Our target is a bacterial protein containing a response regulatory domain, with this sequence: MEKPIRILAVDDEESFTFFVKLNLESNTMHDFKILTANRGEEGLKMAKIYKPDLILLDVMMPDMSGAEVAEELLLDDRTKNIPIIFITALVKRDEVKNDSGTVGGREFMAKPVSKEELVKRIETTLHLNQG

And here is the minibinder we start from: RRRRRRRYRRRRRRFIRRIRREVERIREEFDSGDLSEEEVRASLRELAWRLASPPGEDALFMAVLAAMILEILSKSGSASEALARILELLDKEL

In silico complex, binder last:
């Protein structure tokens, strides 16, 4: 009856997108469906076609930077309102001034990410358990 | 829609050129001995945080750019390497 929560993970590391898919689709509290893309251009295409509820977006990819992908998502009316959690390899807590895991009010997660942290951040961003 | 996209990209290029001039100034001060390794890193970190709090329409792009600068800083072993990689990044975004 209700549609699953669709999450698009865009990251050139196949092990990371596989990790995300495995750990989120096994969740028993939420019905997550994970779409994966290992290149920025593929991710853009999938975001426009499937209109996911949330995008996990790596900031450093060889074909397109996360900045380029984010810009294209913002410029398209169909994708501009999809929340994005940015993934970075080495931004540590003391590199983020407000300590909320945000940079300029944007949600960031630093690899490595635990299954629990991944789920919690998604729940917070999509307002699934807080309101 | 093509007109809005061109206007947005032109405004973005203006911001990127401004940031590039700041990074070039930091590099010049480092090369002249006016800034230490630590002072360069602090200046670039402060630059990234200013990008992370932009007004209005460019907020998303600037926040991601800030994260990219911070990642370069964390992965670079020297101020020279960080400066070179950040300038290369900014040139690609033009």
């Amino acid at each position: 009856m209700e549609k699953p929560i669709r999450i698009l993970a865009v990251d050139d590391e196949e092990s990371f997108t596989f990790f995300v898919k495995l750990n989120l689709e096994s969740n028993t509290m939420h019905d997550f469906k994970i779409l994966t893309a290992n290149r920025g251009e593929e991710g853009l295409k999938m975001a426009k076609i499937y209109k996911p509820d949330l995008i996990l977006l790596d900031v450093m990819m060889p074909d397109m930077s996360g900045a380029e992908v984010a810009e294209e998502l913002l410029l398209d009316d169909r994708t501009k309102n999809i929340p994005i959690i940015f993934i970075t390899a080495l931004v540590k807590r003391d590199e983020v001034k407000n300590d909320s895991g945000t940079v300029g009010g944007r949600e960031f997660m630093a690899k490595p990410v635990s299954k629990e942290e991944l789920v919690k951040r998604i729940e917070t961003t999509l307002h699934l358990n807080q309101g | 829609r093509r007109r809005r996209r061109r206007r947005y990209r032109r405004r973005r290029r203006r911001f990127i050129r401004r940031i590039r001039r700041e990074v070039e100034r930091i590099r010049e001060e480092f090369d002249s001995g006016d800034l230490s390794e630590e002072e360069v890193r602090a200046s670039l970190r402060e630059l990234a945080w200013r990008l992370a709090s932009p007004p209005g329409e460019d907020a998303l792009f600037m926040a991601v750019l800030a994260a990219m600068i911070l990642e370069i800083l964390s992965k670079s072993g020297s101020a020279s390497e960080a400066l070179a990689r950040i300038l290369e990044l900014l040139d690609k975004e033009l």

Let's look at the site. The target offers nonpolar side chains, including V59, M60, L74, F86, L90 and F108. Alongside them are a helix bearing the acidic E68, E71 and E72, and a loop carrying the basic R106. Every structure and binding effect we discuss is computed, with nothing measured. Each round mutates the best design so far, which we call the parent.

## Round 1: R5K

We begin in binder helix 1 with R5K, and the prediction is essentially unchanged. The swap preserves the positive charge, and neither design can be placed reliably on the target. We keep the starting design.

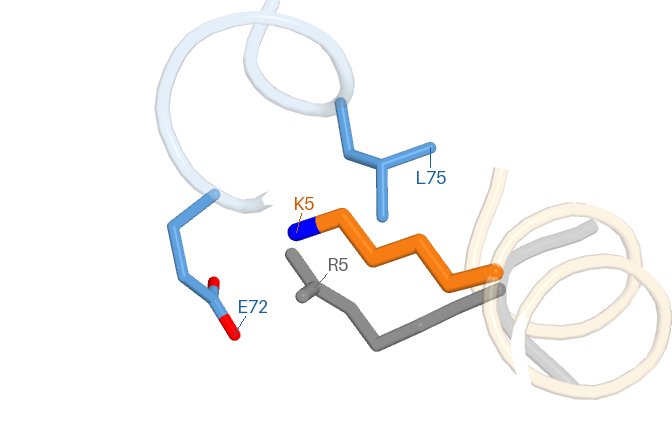
R5K near target E72 and L75, with the old side chain gray, the new one orange and target residues blue. Dashes in these pictures mark polar contacts in a single prediction; a bond that most other predictions lack is treated as absent in the text.

## Round 2: L60D and E93D

L60D in helix 3 and E93D in helix 4 together come out behind in the prediction. One adds a charge and the other shortens an acidic side chain, but we have no dependable contacts and cannot separate their effects.

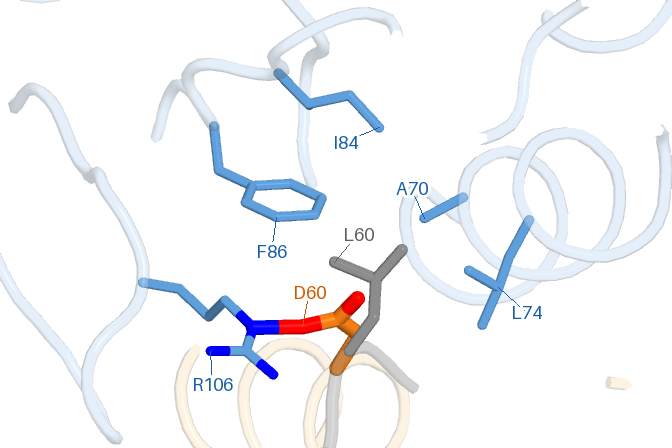
L60D near target A70, L74 and F86.

## Round 3: L60G

L60G alone is expected to hurt. Glycine removes a nonpolar side chain and tends to loosen helices. Either could matter, though the binder's placement remains too uncertain to say.

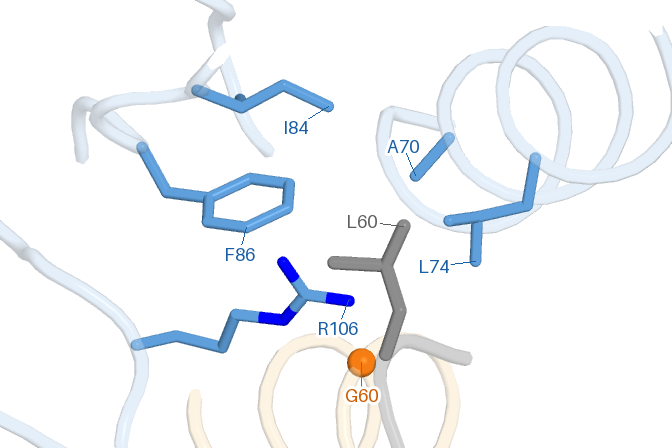
L60G near target L74, F86 and R106.

## Round 4: A59G and E93Y

Now take A59G in helix 3 with E93Y in helix 4. The modelled interaction gets much stronger, and a credible pose emerges. Binder Y93 hydrogen-bonds to target S65 and rests against E68, while binder G59 only grazes target R106. Removing a negative charge near E68 plausibly helps, but neither mutation is tested alone. Both enter the new parent.

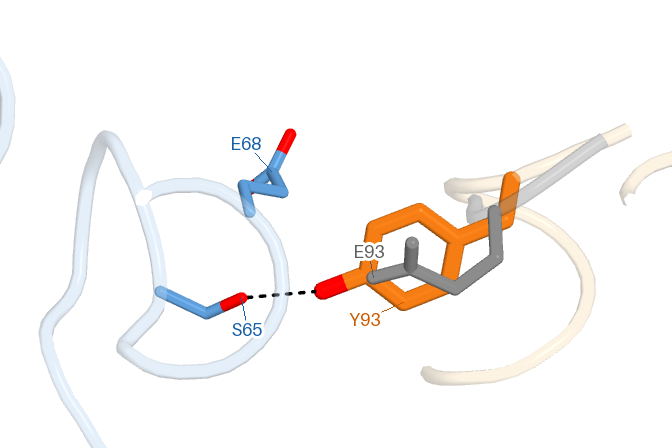
E93Y beside target S65 and E68.

## Round 5: R4L and W49R

R4L in helix 1 with W49R in helix 2 falls far behind in the prediction, leaving no reliable pose. In the parent, R4 just brushes target L75, whereas W49 lies against target E95. That makes losing the tryptophan the likelier cause, though unproven.

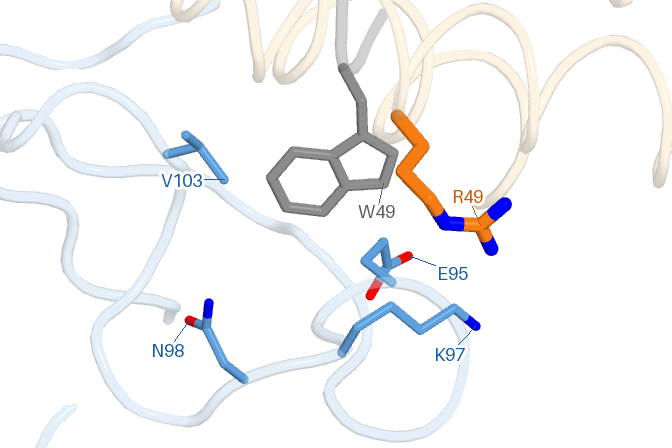
W49R near target E95, K97 and V103.

## Round 6: V64A

With V64A in helix 3, the modelled interaction gets weaker. Valine touches target V59, A67 and F86; alanine no longer reaches V59. Nearby contacts rearrange, and binder L60 and F61 lose some packing. Valine's extra bulk probably helps seat this helix.

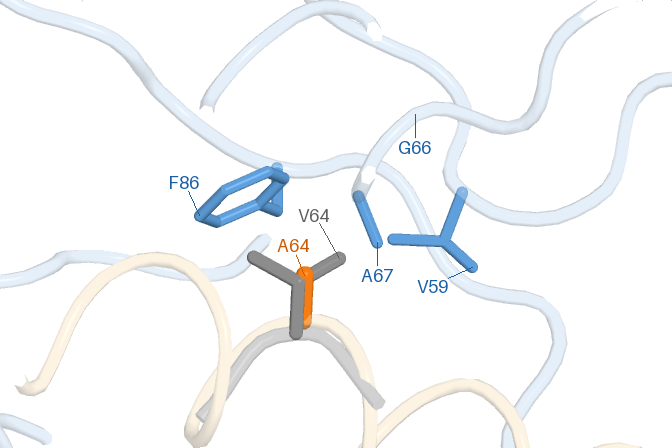
V64A among target V59, A67 and F86.

## Round 7: E71R

E71R, in the binder's helix 3, is expected to hurt badly. The glutamate nestles against target M60 and A89, hydrogen-bonding to T88 and the A89 backbone. Arginine is longer and donates hydrogen bonds where glutamate accepts them, which may explain why the pose becomes uncertain.

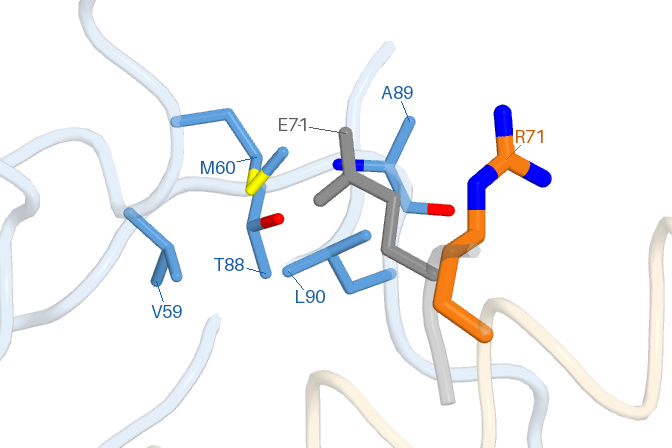
Binder E71R near target M60, T88 and A89.

## Round 8: A63Q

A63Q in helix 3 comes out far behind in the prediction. Glutamine keeps alanine's contact with target R106 and adds hydrogen bonds to it and the G104 backbone. But the backbone of binder P54 loses its bond to R106, and binder E57 and F61 lose packing. The larger residue seems to gain its bonds at its neighbors' expense.

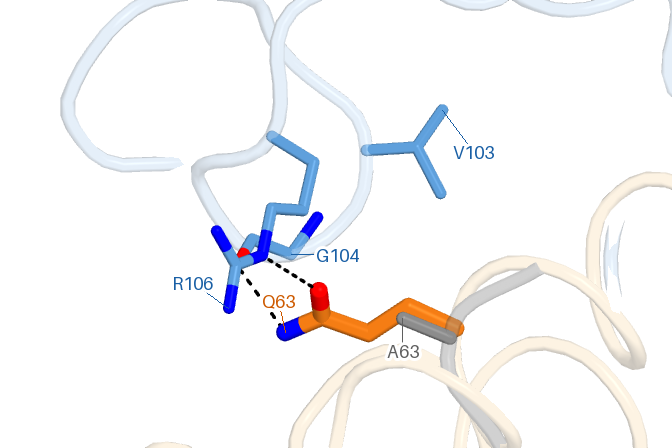
A63Q beside target G104 and R106.

## Round 9: R1H and A63W

Combine R1H, at the binder's tip, with A63W, and the modelled interaction gets much weaker. No clear pose remains. Binder R1 has no lasting target contact, while A63 sits against target R106. Given the glutamine result, crowding at position 63 is our main suspect.

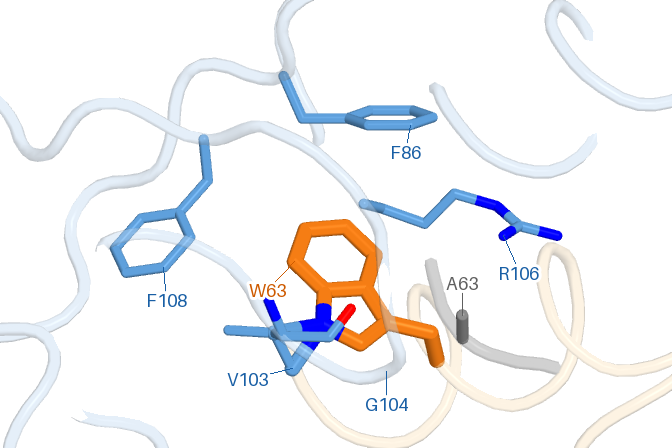
A63W near target F86, R106 and F108.

## Round 10: L60Y

L60Y lands far behind in the prediction. The parent's leucine fits among target A70, L74, F86 and R106; tyrosine trades A70 for I84. Despite some new packing elsewhere, binder P54, E57 and F61 lose the same contacts as with A63Q. The ring probably shifts the helix.

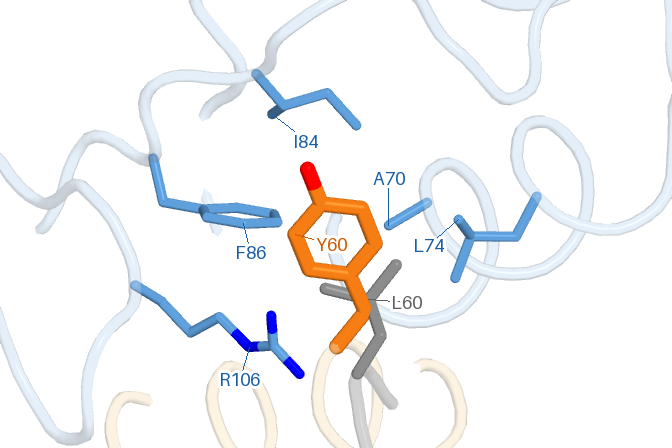
L60Y among target A70, I84 and F86.

## Round 11: F61D

Next door in helix 3, F61D is expected to hurt considerably. Phenylalanine lies across target A67, E68 and E71, and with aspartate the binder has no trustworthy placement. We have removed a broad surface and put an acid near acids, so lost packing and repulsion may both contribute.

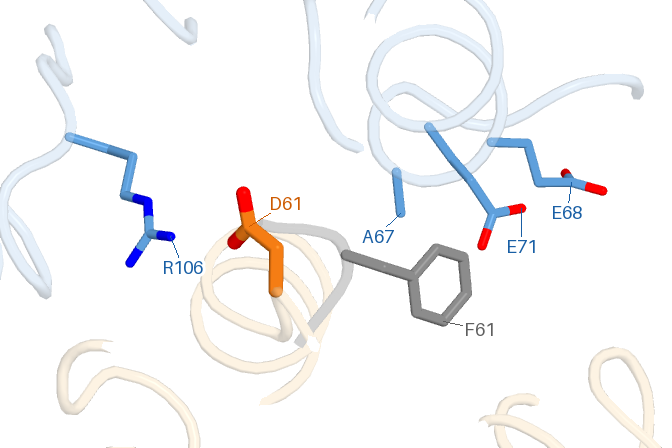
F61D laid onto the parent's pose, near target A67, E68 and E71.

## Round 12: L60F

What about L60F? The modelled interaction gets far weaker. Phenylalanine reaches target I84 but gives up L74. Binder R4 gains a salt bridge, while R9, P54 and E57 lose contacts. This ring lacks tyrosine's hydroxyl, so size and shape look like the problem the aromatics share.

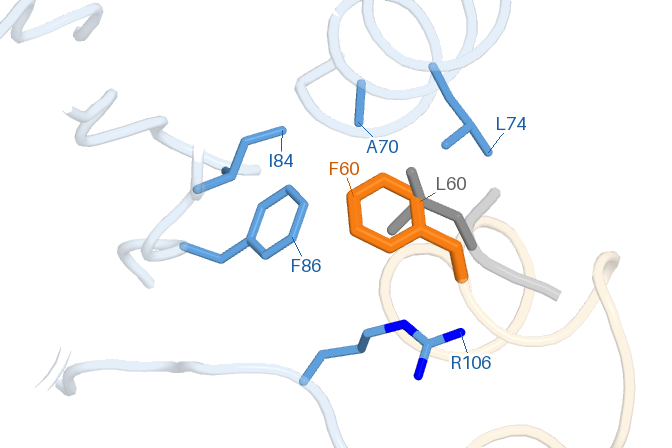
L60F among target L74, I84 and F86.

## Round 13: R9Y

Back in helix 1, R9Y comes out ahead in the prediction and joins the parent. Arginine forms salt bridges with target E71 and E72; tyrosine hydrogen-bonds to E72 and leans on L75. Exposed salt bridges compete with water, so covering leucine while keeping a polar bond may be the better bargain, even though binder F61 slips off target E68.

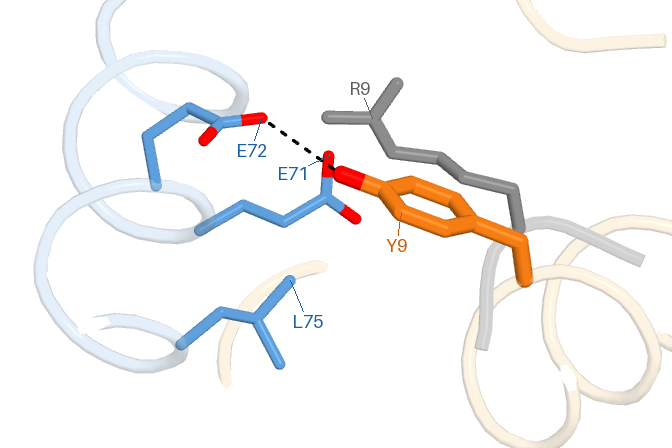
R9Y beside target E71, E72 and L75.

## Round 14: A67F

A67F, in the binder's helix 3, is expected to help, and we carry it forward. Alanine touches only target F108, while phenylalanine also reaches V59, T88, L90 and V103. Binder L70 now meets target L90, and the backbone of binder A52 bonds to target R106. Here there appears to be a largely nonpolar hollow with room for a ring.

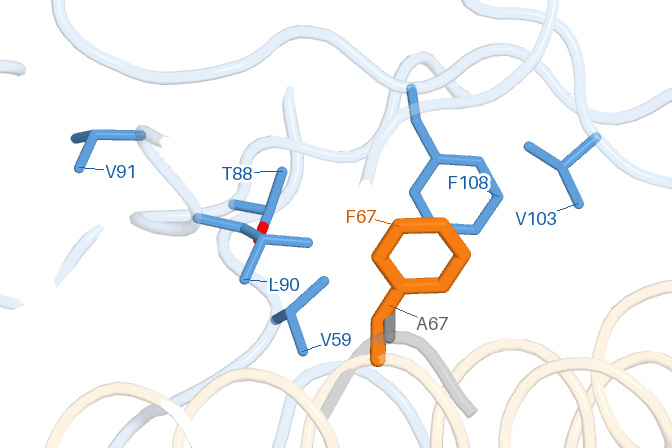
Binder A67F among target V59, L90, V103 and F108.

## Round 15: F67L and K92R

Pairing F67L with K92R in helix 4 makes the modelled interaction weaker. Arginine keeps lysine's links to target E68 and the D63 backbone. Leucine gains target F86 but loses T88 and L90. This suggests a less completely filled hollow, although we cannot exclude an effect of K92R.

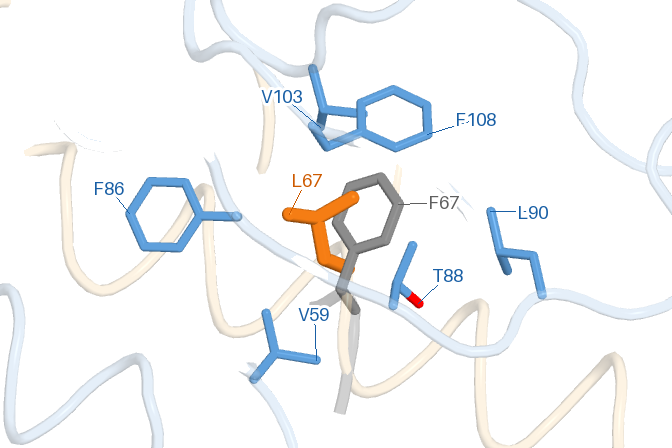
F67L near target F86, T88 and L90.

## Round 16: L65R

L65R in helix 3 puts the design far behind in the prediction. Leucine scarcely meets target A67, and arginine gains a salt bridge to target E71. However, binder A52 and P54 lose their backbone bonds to target R106, and binder R4, while pairing with target D77, approaches the like-charged K80. The new bridges apparently cannot repay that disturbance.

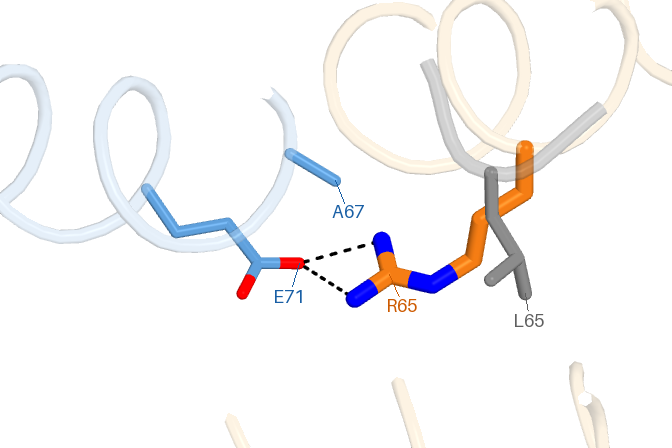
L65R near target A67 and E71.

## Round 17: L60E

L60E is expected to hurt a great deal. Glutamate still touches target L74 and F86 and forms a salt bridge with R106, but loses A70. Putting a charge in these nonpolar surroundings probably costs more than the bridge returns.

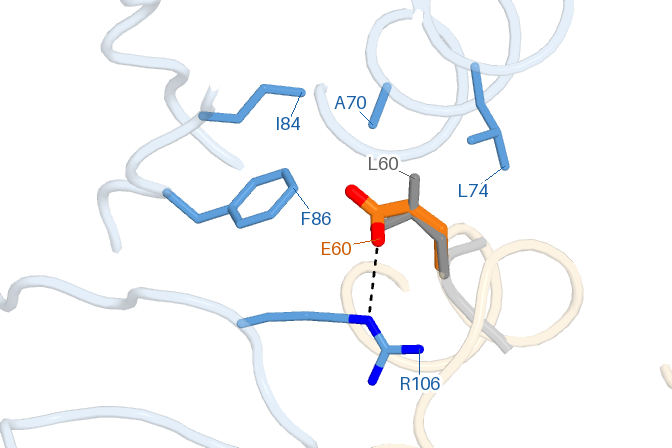
L60E among target A70, L74, F86 and R106.

## What the predictions favor

The best design carries R9Y, A59G, A67F and E93Y, and comes out far ahead of the start in the prediction: RRRRRRRYYRRRRRFIRRIRREVERIREEFDSGDLSEEEVRASLRELAWRLASPPGEDGLFMAVLAFMILEILSKSGSASEALARILELLDKYL

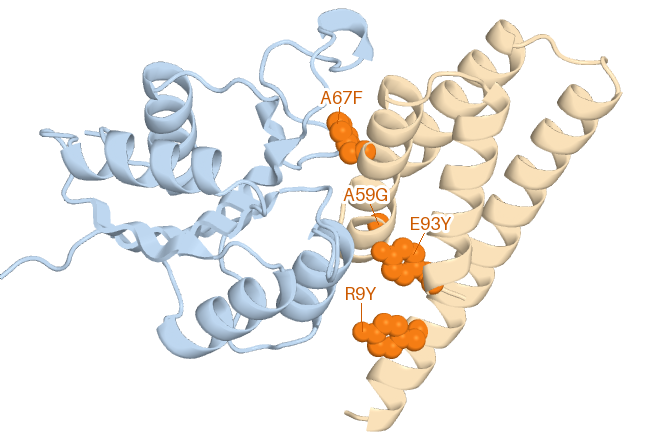
The final complex, with the target pale blue, the binder pale orange and side chains that differ from the start as orange spheres.

So what does this target want? The predictions favor a nonpolar face on binder helix 3, sized position by position: leucine at 60, phenylalanine at 61, a small alanine at 63, valine at 64 and an aromatic ring at 67. Further along, binder E71 supplies hydrogen-bond acceptors for target T88 and the A89 backbone.

Around that core, they favor tyrosine at binder position 9, against target E72 and L75. The best model also has binder K92 and Y93 beside target E68, binder W49 on target E95 and V103, and the binder backbone at A52, P54 and G56 holding target R106.

They argue against extra bulk at binder positions 60 and 63, trimming 64, acids at 60 and 61, and arginine at 65 or 71. And when a mutation offers a new hydrogen bond or salt bridge, check what the rest of the modelled interface gives up for it.